# A nanobody against tyrosine phenol-lyase

The binder covers a helical surface of bacterial tyrosine phenol-lyase, where aromatic and aliphatic side chains lie among charged ones. The structures and the effects on binding described here all come from computation, with no experiment behind them.

Target sequence: MAVGLEEMTETEVAGSSPQFIEYFAERLQEYGVPVVTPPGGLACHVDAKAFLPHIPPLQYPAEALNAAMYLVSGARGVERGTMSEDRDQNGDEIVARMELVRIAIPRRAFTLGQIEYVAQRVSWLHQHRELIGGLRFVEEPPVMRFFFGRLEPLGGDWGKKIVDAFHTDFGTEL

Starting nanobody: QVQLQESGGGLVQPGGSLRLSCAASGTSFFKHALGWYRQAPGKERELVASILKSGFPVYAESVEGRFTISRDNVKNTLYLQMNSLKPEDTAMYYCRDLKTGSWGQGTQVTVSS

Predicted structure:
Amino acid sequence: MAVGLEEMTETEVAGSSPQFIEYFAERLQEYGVPVVTPPGGLACHVDAKAFLPHIPPLQYPAEALNAAMYLVSGARGVERGTMSEDRDQNGDEIVARMELVRIAIPRRAFTLGQIEYVAQRVSWLHQHRELIGGLRFVEEPPVMRFFFGRLEPLGGDWGKKIVDAFHTDFGTEL
Amino acid sequence: QVQLQESGGGLVQPGGSLRLSCAASGTSFFKHALGWYRQAPGKERELVASILKSGFPVYAESVEGRFTISRDNVKNTLYLQMNSLKPEDTAMYYCRDLKTGSWGQGTQVTVSS
């Protein structure tokens, strides 16, 4: 019964570039960026709990990290954390055990140079991680909030501060 | 202060081979990931090969199977063996210490009849 679905899922990831995934994970580790080790053959998982210890789970650190990575690198992963949980029957948050950003690297999606580019920018972001703030829902549906919800920065536009700092450091060449 | 010096470029016919060298002074290569970039006229620099701290090599698709990156940690030298060269490989080639971001000055490779 489930075999067909599992085969389709594995077929979906069959085009992954294991060499590029291993490369990306090792480069992040060399920069001191916290990743789940060993990397899975299908994706690299950045540990947002370790990356952003100042952001509590109810401010969605994995999604905040995912957004910040996009701002500086153009790469967008998938949040695997508290935001992906719906609320329980009493309307209370369900805190996820892990706060991860999953990054898949399909063979044709990135060149080797783009992967190194992303790793260097994530390293920069890690060195400036105090600039990243939390998120809150602006539109929160009762179910599937990770798909239909909308979030905004807490404590002002920390995204702009990150972009400004990034352009100061990388604005000339790289 | 780390200084990087490339050598081994030149003019070669299509199908030919060249071996580039990048010598480092001032510090050891063996603790850093290293890379070879190239820049063709009118194009941006692109990473064509990288060798991780572990020694694991990774290649851009355009050069896979034709180029081989290696290093000699005793001599502090990074190498790029380039075989089956094509006109498209014509570029200035740069080595880079990926940890520090340091660049070499480059060596020209021209593949032409």

Residues are numbered sequentially along each chain, without an antibody numbering scheme. Every replacement is in the binder, and each step is built on and compared with the running best, initially the starting nanobody.

## CDR2 and its neighbours

Would you keep the Tyr59Asn variant or drop it? Either way, predicted binding hardly shifts. Both side chains at this CDR2 position only graze the target's Phe20 and Leu112, so there seems little to gain or lose. The starting design remains the running best.

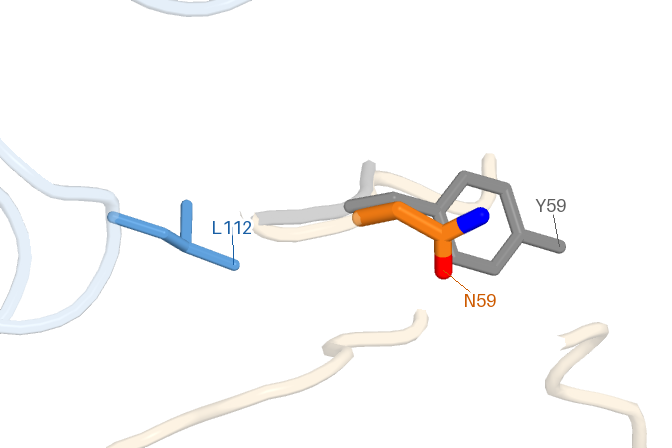
Tyr59Asn beside target Leu112, with the old side chain gray, the new one orange and target residues blue. In every panel, a dashed line is a polar contact in that particular model; the text follows the consensus of the predictions, so the two can differ.

Would Leu52Ile, Phe56Leu and Val58Leu together be expected to raise or lower binding? Raise it, most likely, and this variant becomes the running best. In CDR2, Ile52 still rests against target Tyr23, Glu26 and Arg27, and Leu58 against target Phe20, Tyr23 and Leu112. Leu56 keeps target Gln19 and Glu22 and adds Tyr23. The binder's Lys53 and Ser54 gain backbone hydrogen bonds with target Glu26, and its Lys99 meets target Tyr31. The reshaped hydrophobic side chains may seat the loop better, though no single replacement can take the credit.

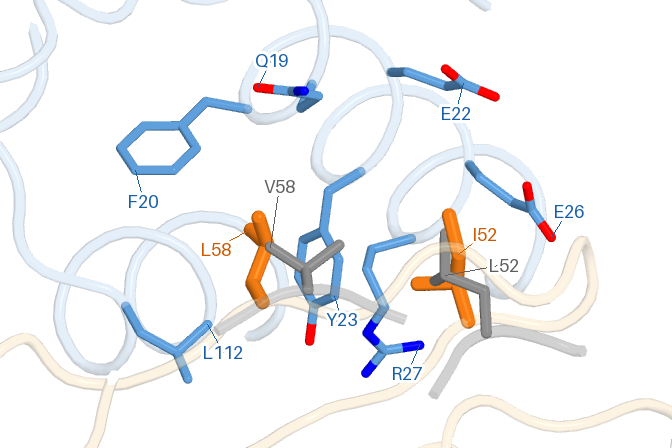
Val58Leu and Leu52Ile with target Phe20, Tyr23, Glu26, Arg27 and Leu112.

Would Lys31Met with Leu58Arg be a step backward? Yes, predicted binding worsens sharply, and the binder cannot be placed reliably. Lys31, in CDR1, only brushes target Glu30, whereas Leu58 sits against target Phe20, Tyr23 and Leu112. A charge in that hydrophobic patch is the likelier cause.

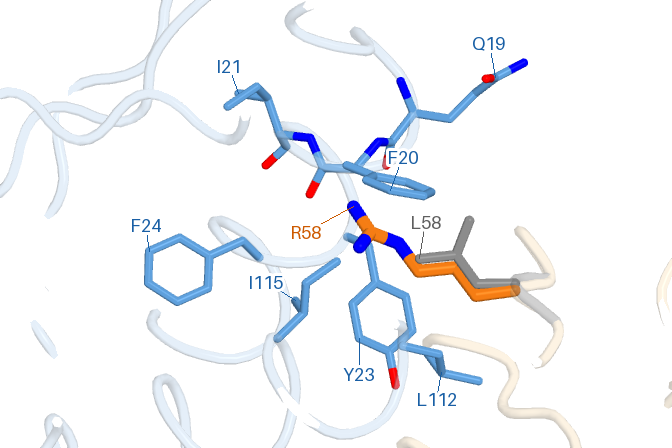
Leu58Arg laid onto the earlier design's pose, near target Phe20, Tyr23 and Leu112.

Should you expect Leu56Arg to boost binding? No, expect a decline. Arginine forms salt bridges with target Glu22 and Glu26 but gives up leucine's contacts with target Gln19 and Tyr23. Charge pairs near solvent often add little, and these apparently fail to repay the lost packing.

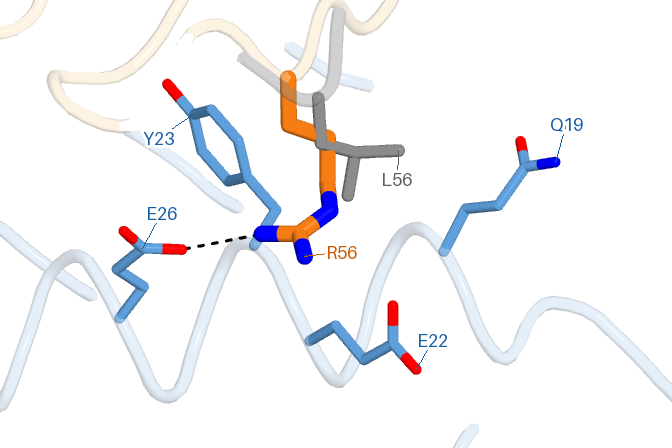
Leu56Arg with target Gln19, Glu22, Tyr23 and Glu26.

How is binding affected by Lys31Phe with Leu58Arg? Very negatively, in the prediction, with no dependable binding position. A different residue at the binder's peripheral position 31 brings the same result. That strengthens the suspicion against arginine at 58, although it is never tested alone.

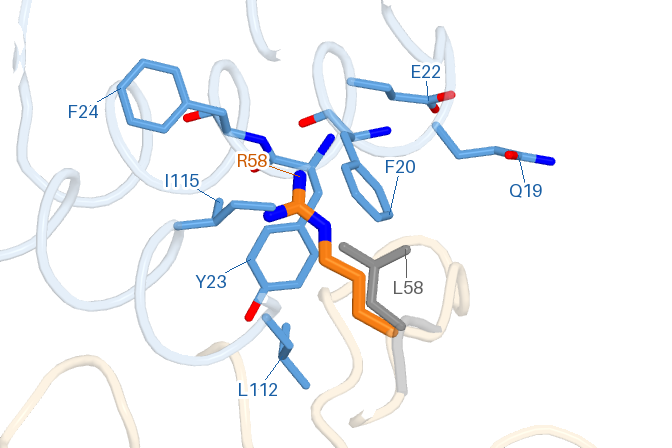
Leu58Arg laid onto the earlier design's pose, among target Gln19, Phe20, Tyr23 and Leu112.

Would you keep the variant with Ser50Lys, Leu56Tyr and Leu58Tyr? Drop it; predicted binding suffers badly, and its placement is uncertain. Ser50, in CDR2, hydrogen-bonds to target Tyr23, which both leucines also touch. Larger side chains at all these positions may crowd that ring, but their effects cannot be separated.

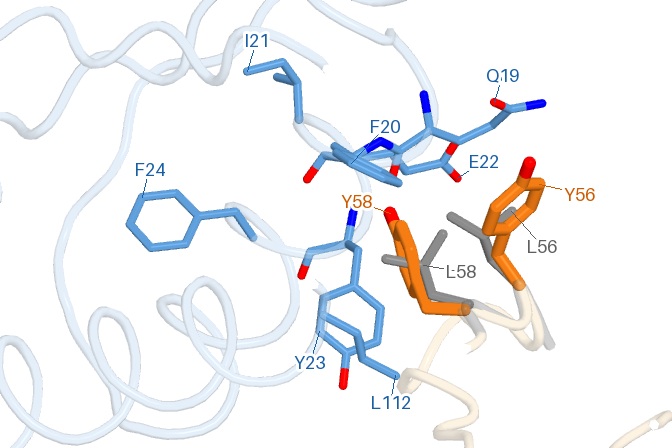
Leu58Tyr and Leu56Tyr laid onto the earlier design's pose, near target Gln19, Phe20, Glu22 and Tyr23.

## Around the target's Arg27 and Glu30

Relative to the running best, would Ala33Ser raise or lower predicted binding? Raise it, and the serine is carried forward. This CDR1 position keeps its contact with target Arg27 and its backbone hydrogen bond with target Glu30, while the new hydroxyl adds a hydrogen bond to Glu30. That bond, made with little extra bulk, seems to outweigh the lost contact between binder Lys99 and target Tyr31.

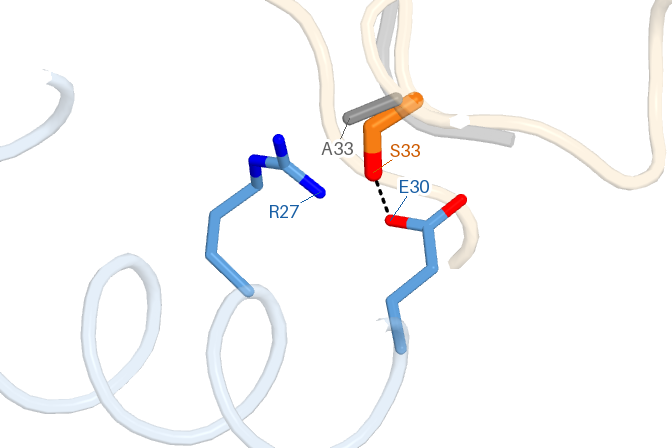
Ala33Ser with target Arg27 and Glu30.

Would Ser54Thr with Leu98Glu set the binder back? Yes, predicted binding is far worse, and no trustworthy arrangement emerges. Ser54, in CDR2, hydrogen-bonds to target Glu26. Leu98, in CDR3, lies against target Arg27 and Glu116 and makes backbone hydrogen bonds with target Arg27 and Tyr31. Glutamate could be repelled by the target's Glu116, and threonine's extra methyl could disturb the Glu26 bond.

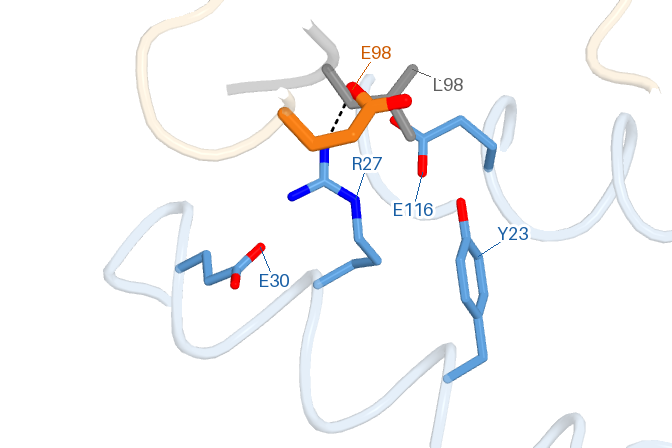
Leu98Glu with target Tyr23, Arg27, Glu30 and Glu116.

Should you expect a boost from Ser54Tyr with Lys99Tyr? No, a decline is likely. In CDR3, Tyr99 keeps lysine's contact with target Glu30 and adds packing and a backbone hydrogen bond with target Tyr31. Tyr54, however, merely leans on target Glu26, where serine makes hydrogen bonds. That loss may outweigh the new contacts.

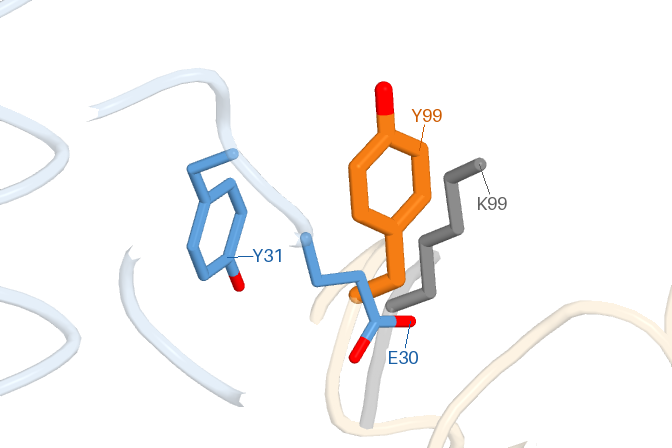
Lys99Tyr with target Glu30 and Tyr31.

How do Ser33Phe, Ser50Trp and Leu98His affect binding? The prediction is strongly negative, leaving the binder's position unresolved. Bulky rings displace the serine hydroxyls that bond to target Glu30 and Tyr23, while a polar ring replaces the leucine against target Arg27 and Glu116. Crowding and lost hydrogen bonds are both plausible causes.

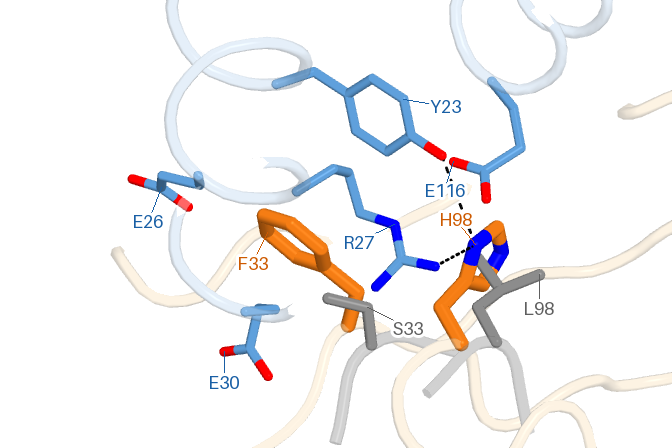
Leu98His and Ser33Phe with target Tyr23, Glu26, Arg27, Glu30 and Glu116.

## CDR1 and CDR2 along the Tyr23 helix

Would you keep or drop Ile52Phe, Leu58Glu and Tyr59Phe as a set? Drop them; predicted binding falls steeply, with no credible docking position. Glutamate brings a charge to the patch around target Phe20 and Leu112, and Phe52 may be too large for isoleucine's place against target Tyr23, Glu26 and Arg27. Position 59, which hardly reaches the target, is the weakest suspect.

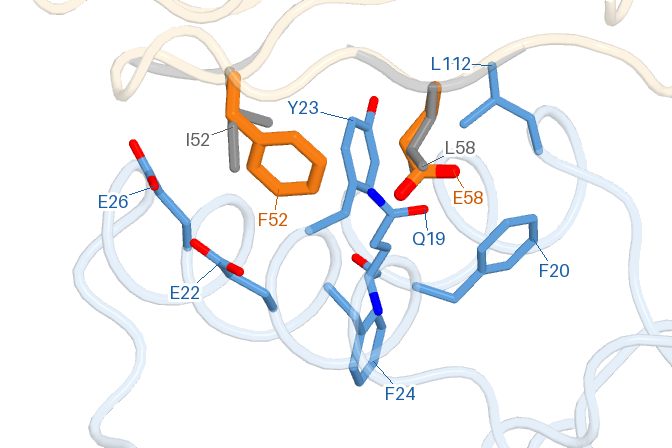
Ile52Phe and Leu58Glu laid onto the earlier design's pose, near target Phe20, Tyr23, Glu26 and Leu112.

Would Leu34Ile with Pro57Ala be expected to raise or lower binding? Raise it, most likely, making this the new running best. Neither position 34 in CDR1 nor 57 in CDR2 touches the target consistently, before or after, so the contacts do not explain the gain. An indirect effect on loop shape is possible.

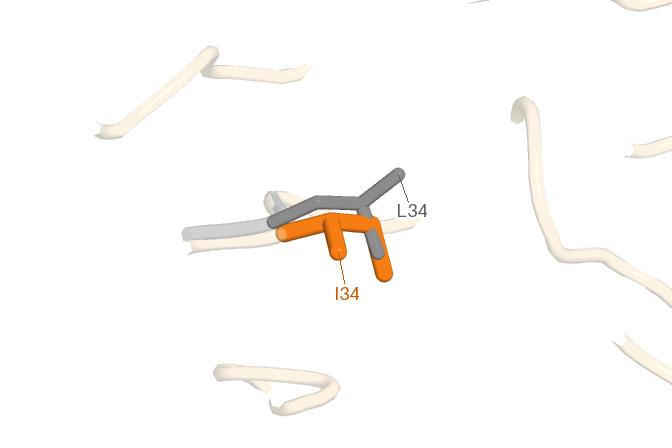
Leu34Ile, with no target residue close enough to be drawn.

Would Leu58Ser be a step backward? Yes, a large one for predicted binding. Leucine here reaches target Gln19, Phe20, Tyr23 and Leu112, while serine retains only Leu112. Binder Ser50 also loses target Leu112, and binder Leu56 loses target Tyr23. This lone replacement suggests that leucine both fills the hydrophobic patch and holds its neighbours against the target.

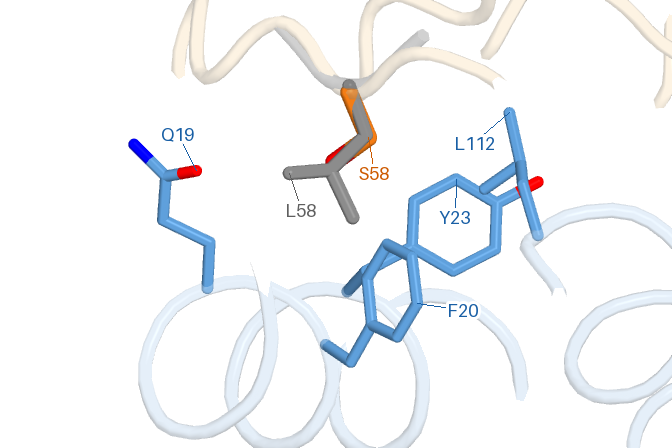
Leu58Ser with target Gln19, Phe20, Tyr23 and Leu112.

Should you expect Ser54Ile with Leu58Val to boost binding? No, expect a steep decline. Valine touches the same target residues as leucine, but Ile54 touches target Glu26 without serine's hydrogen bond. Binder Ser50 also loses target Leu112, and binder Lys53 loses target Glu30. The missing bond is a reasonable suspect, though the shorter valine may contribute.

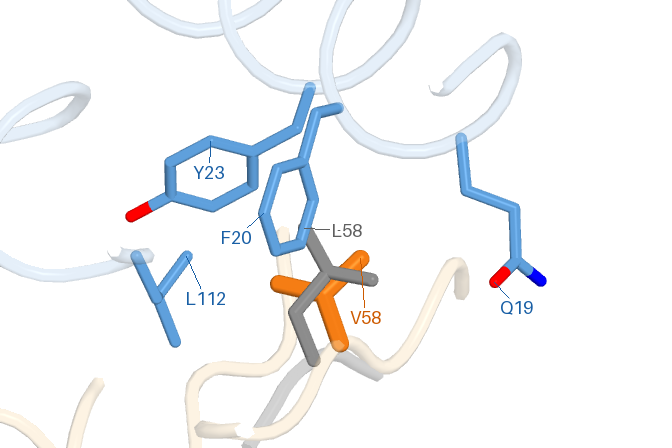
Leu58Val with target Gln19, Phe20, Tyr23 and Leu112.

How is binding affected by Ser33Lys with Leu58Thr? It is predicted to be much weaker, and the model cannot settle on a placement. Lysine might seem to suit target Glu30, but it puts a long, positive side chain beside target Arg27. Threonine is shorter and more polar than the leucine covering target Phe20 and Leu112. Either could be responsible.

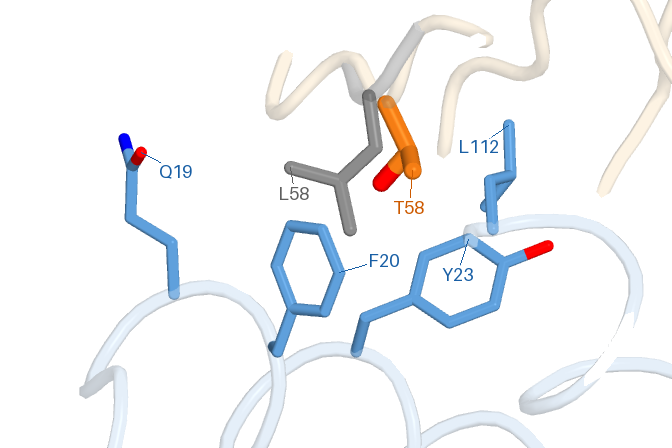
Leu58Thr laid onto the earlier design's pose, with target Gln19, Phe20, Tyr23 and Leu112.

Would you keep the variant with Ser54Asp and Leu56Lys? Drop it; predicted binding suffers greatly. Asp54 loses steady contact with target Glu26, as like charges would suggest. Lys56 forms a salt bridge with target Glu22 but, like arginine earlier, lets go of target Gln19 and Tyr23. The wider loop appears to loosen, as binder Ser50, Ile52 and Lys53 lose target Leu112, Arg27 and Glu30, respectively.

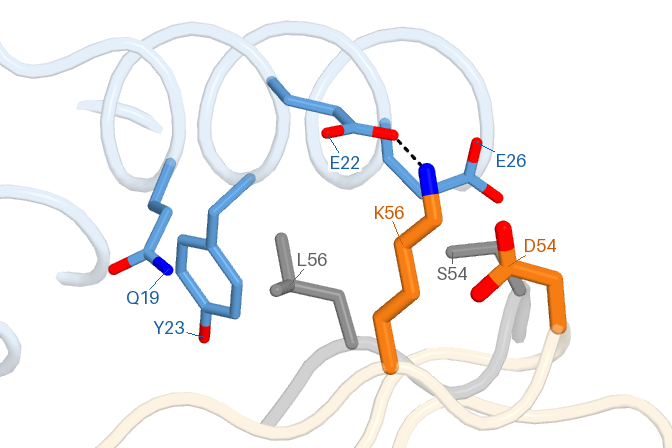
Leu56Lys and Ser54Asp with target Gln19, Glu22, Tyr23 and Glu26.

Would Ser50Lys, Lys53His and Tyr59Leu raise or lower predicted binding? Lower it considerably, leaving no convincing bound arrangement. Ser50 fits against target Tyr23 and Leu112, Lys53 lies on target Glu30, and Tyr59 only skims target Leu112. Lysine may be too large for position 50, consistent with the other variants that enlarge it, though none does so alone.

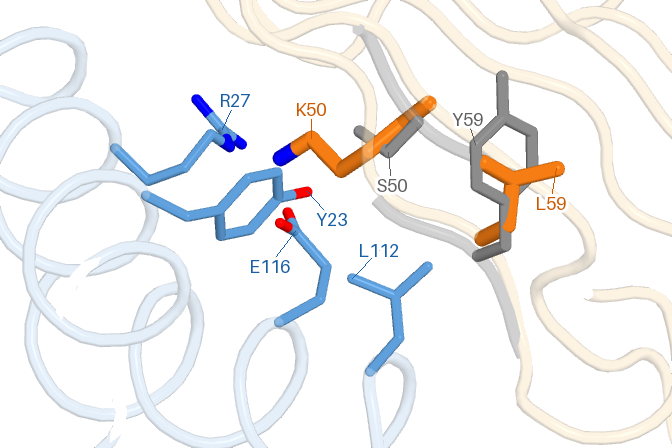
Ser50Lys and Tyr59Leu laid onto the earlier design's pose, near target Tyr23, Arg27, Leu112 and Glu116.

## The whole interface

The best design overall carries Ala33Ser, Leu34Ile, Leu52Ile, Phe56Leu, Pro57Ala and Val58Leu. It is predicted to bind far better than the starting nanobody, and its interface is modelled with confidence.

Final nanobody: QVQLQESGGGLVQPGGSLRLSCAASGTSFFKHSIGWYRQAPGKERELVASIIKSGLALYAESVEGRFTISRDNVKNTLYLQMNSLKPEDTAMYYCRDLKTGSWGQGTQVTVSS

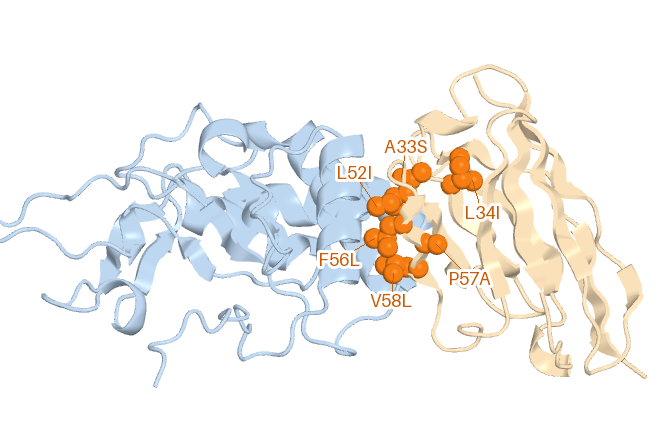
The final complex, with the target pale blue, the binder pale orange and side chains that differ from the start as orange spheres.

The predictions favor medium-sized hydrophobic side chains around the target's Tyr23: the binder's Ile52, Leu56 and especially Leu58, which also covers target Phe20 and Leu112. The binder's Leu98 and its untested framework residue Leu47 extend this packing to target Glu116.

They also favor small hydrogen-bonding side chains, with binder Ser33, Ser50 and Ser54 bonding to target Glu30, Tyr23 and Glu26, respectively. The evidence is direct for Ser33, while the others are changed only in combinations. Ile34 and Ala57 help as a pair, for reasons the contacts do not reveal.

On these predictions, avoid charged or small polar residues at binder position 58, bulky replacements for the serines, and trading the packing at 56 for salt bridges, however inviting the target's glutamates look.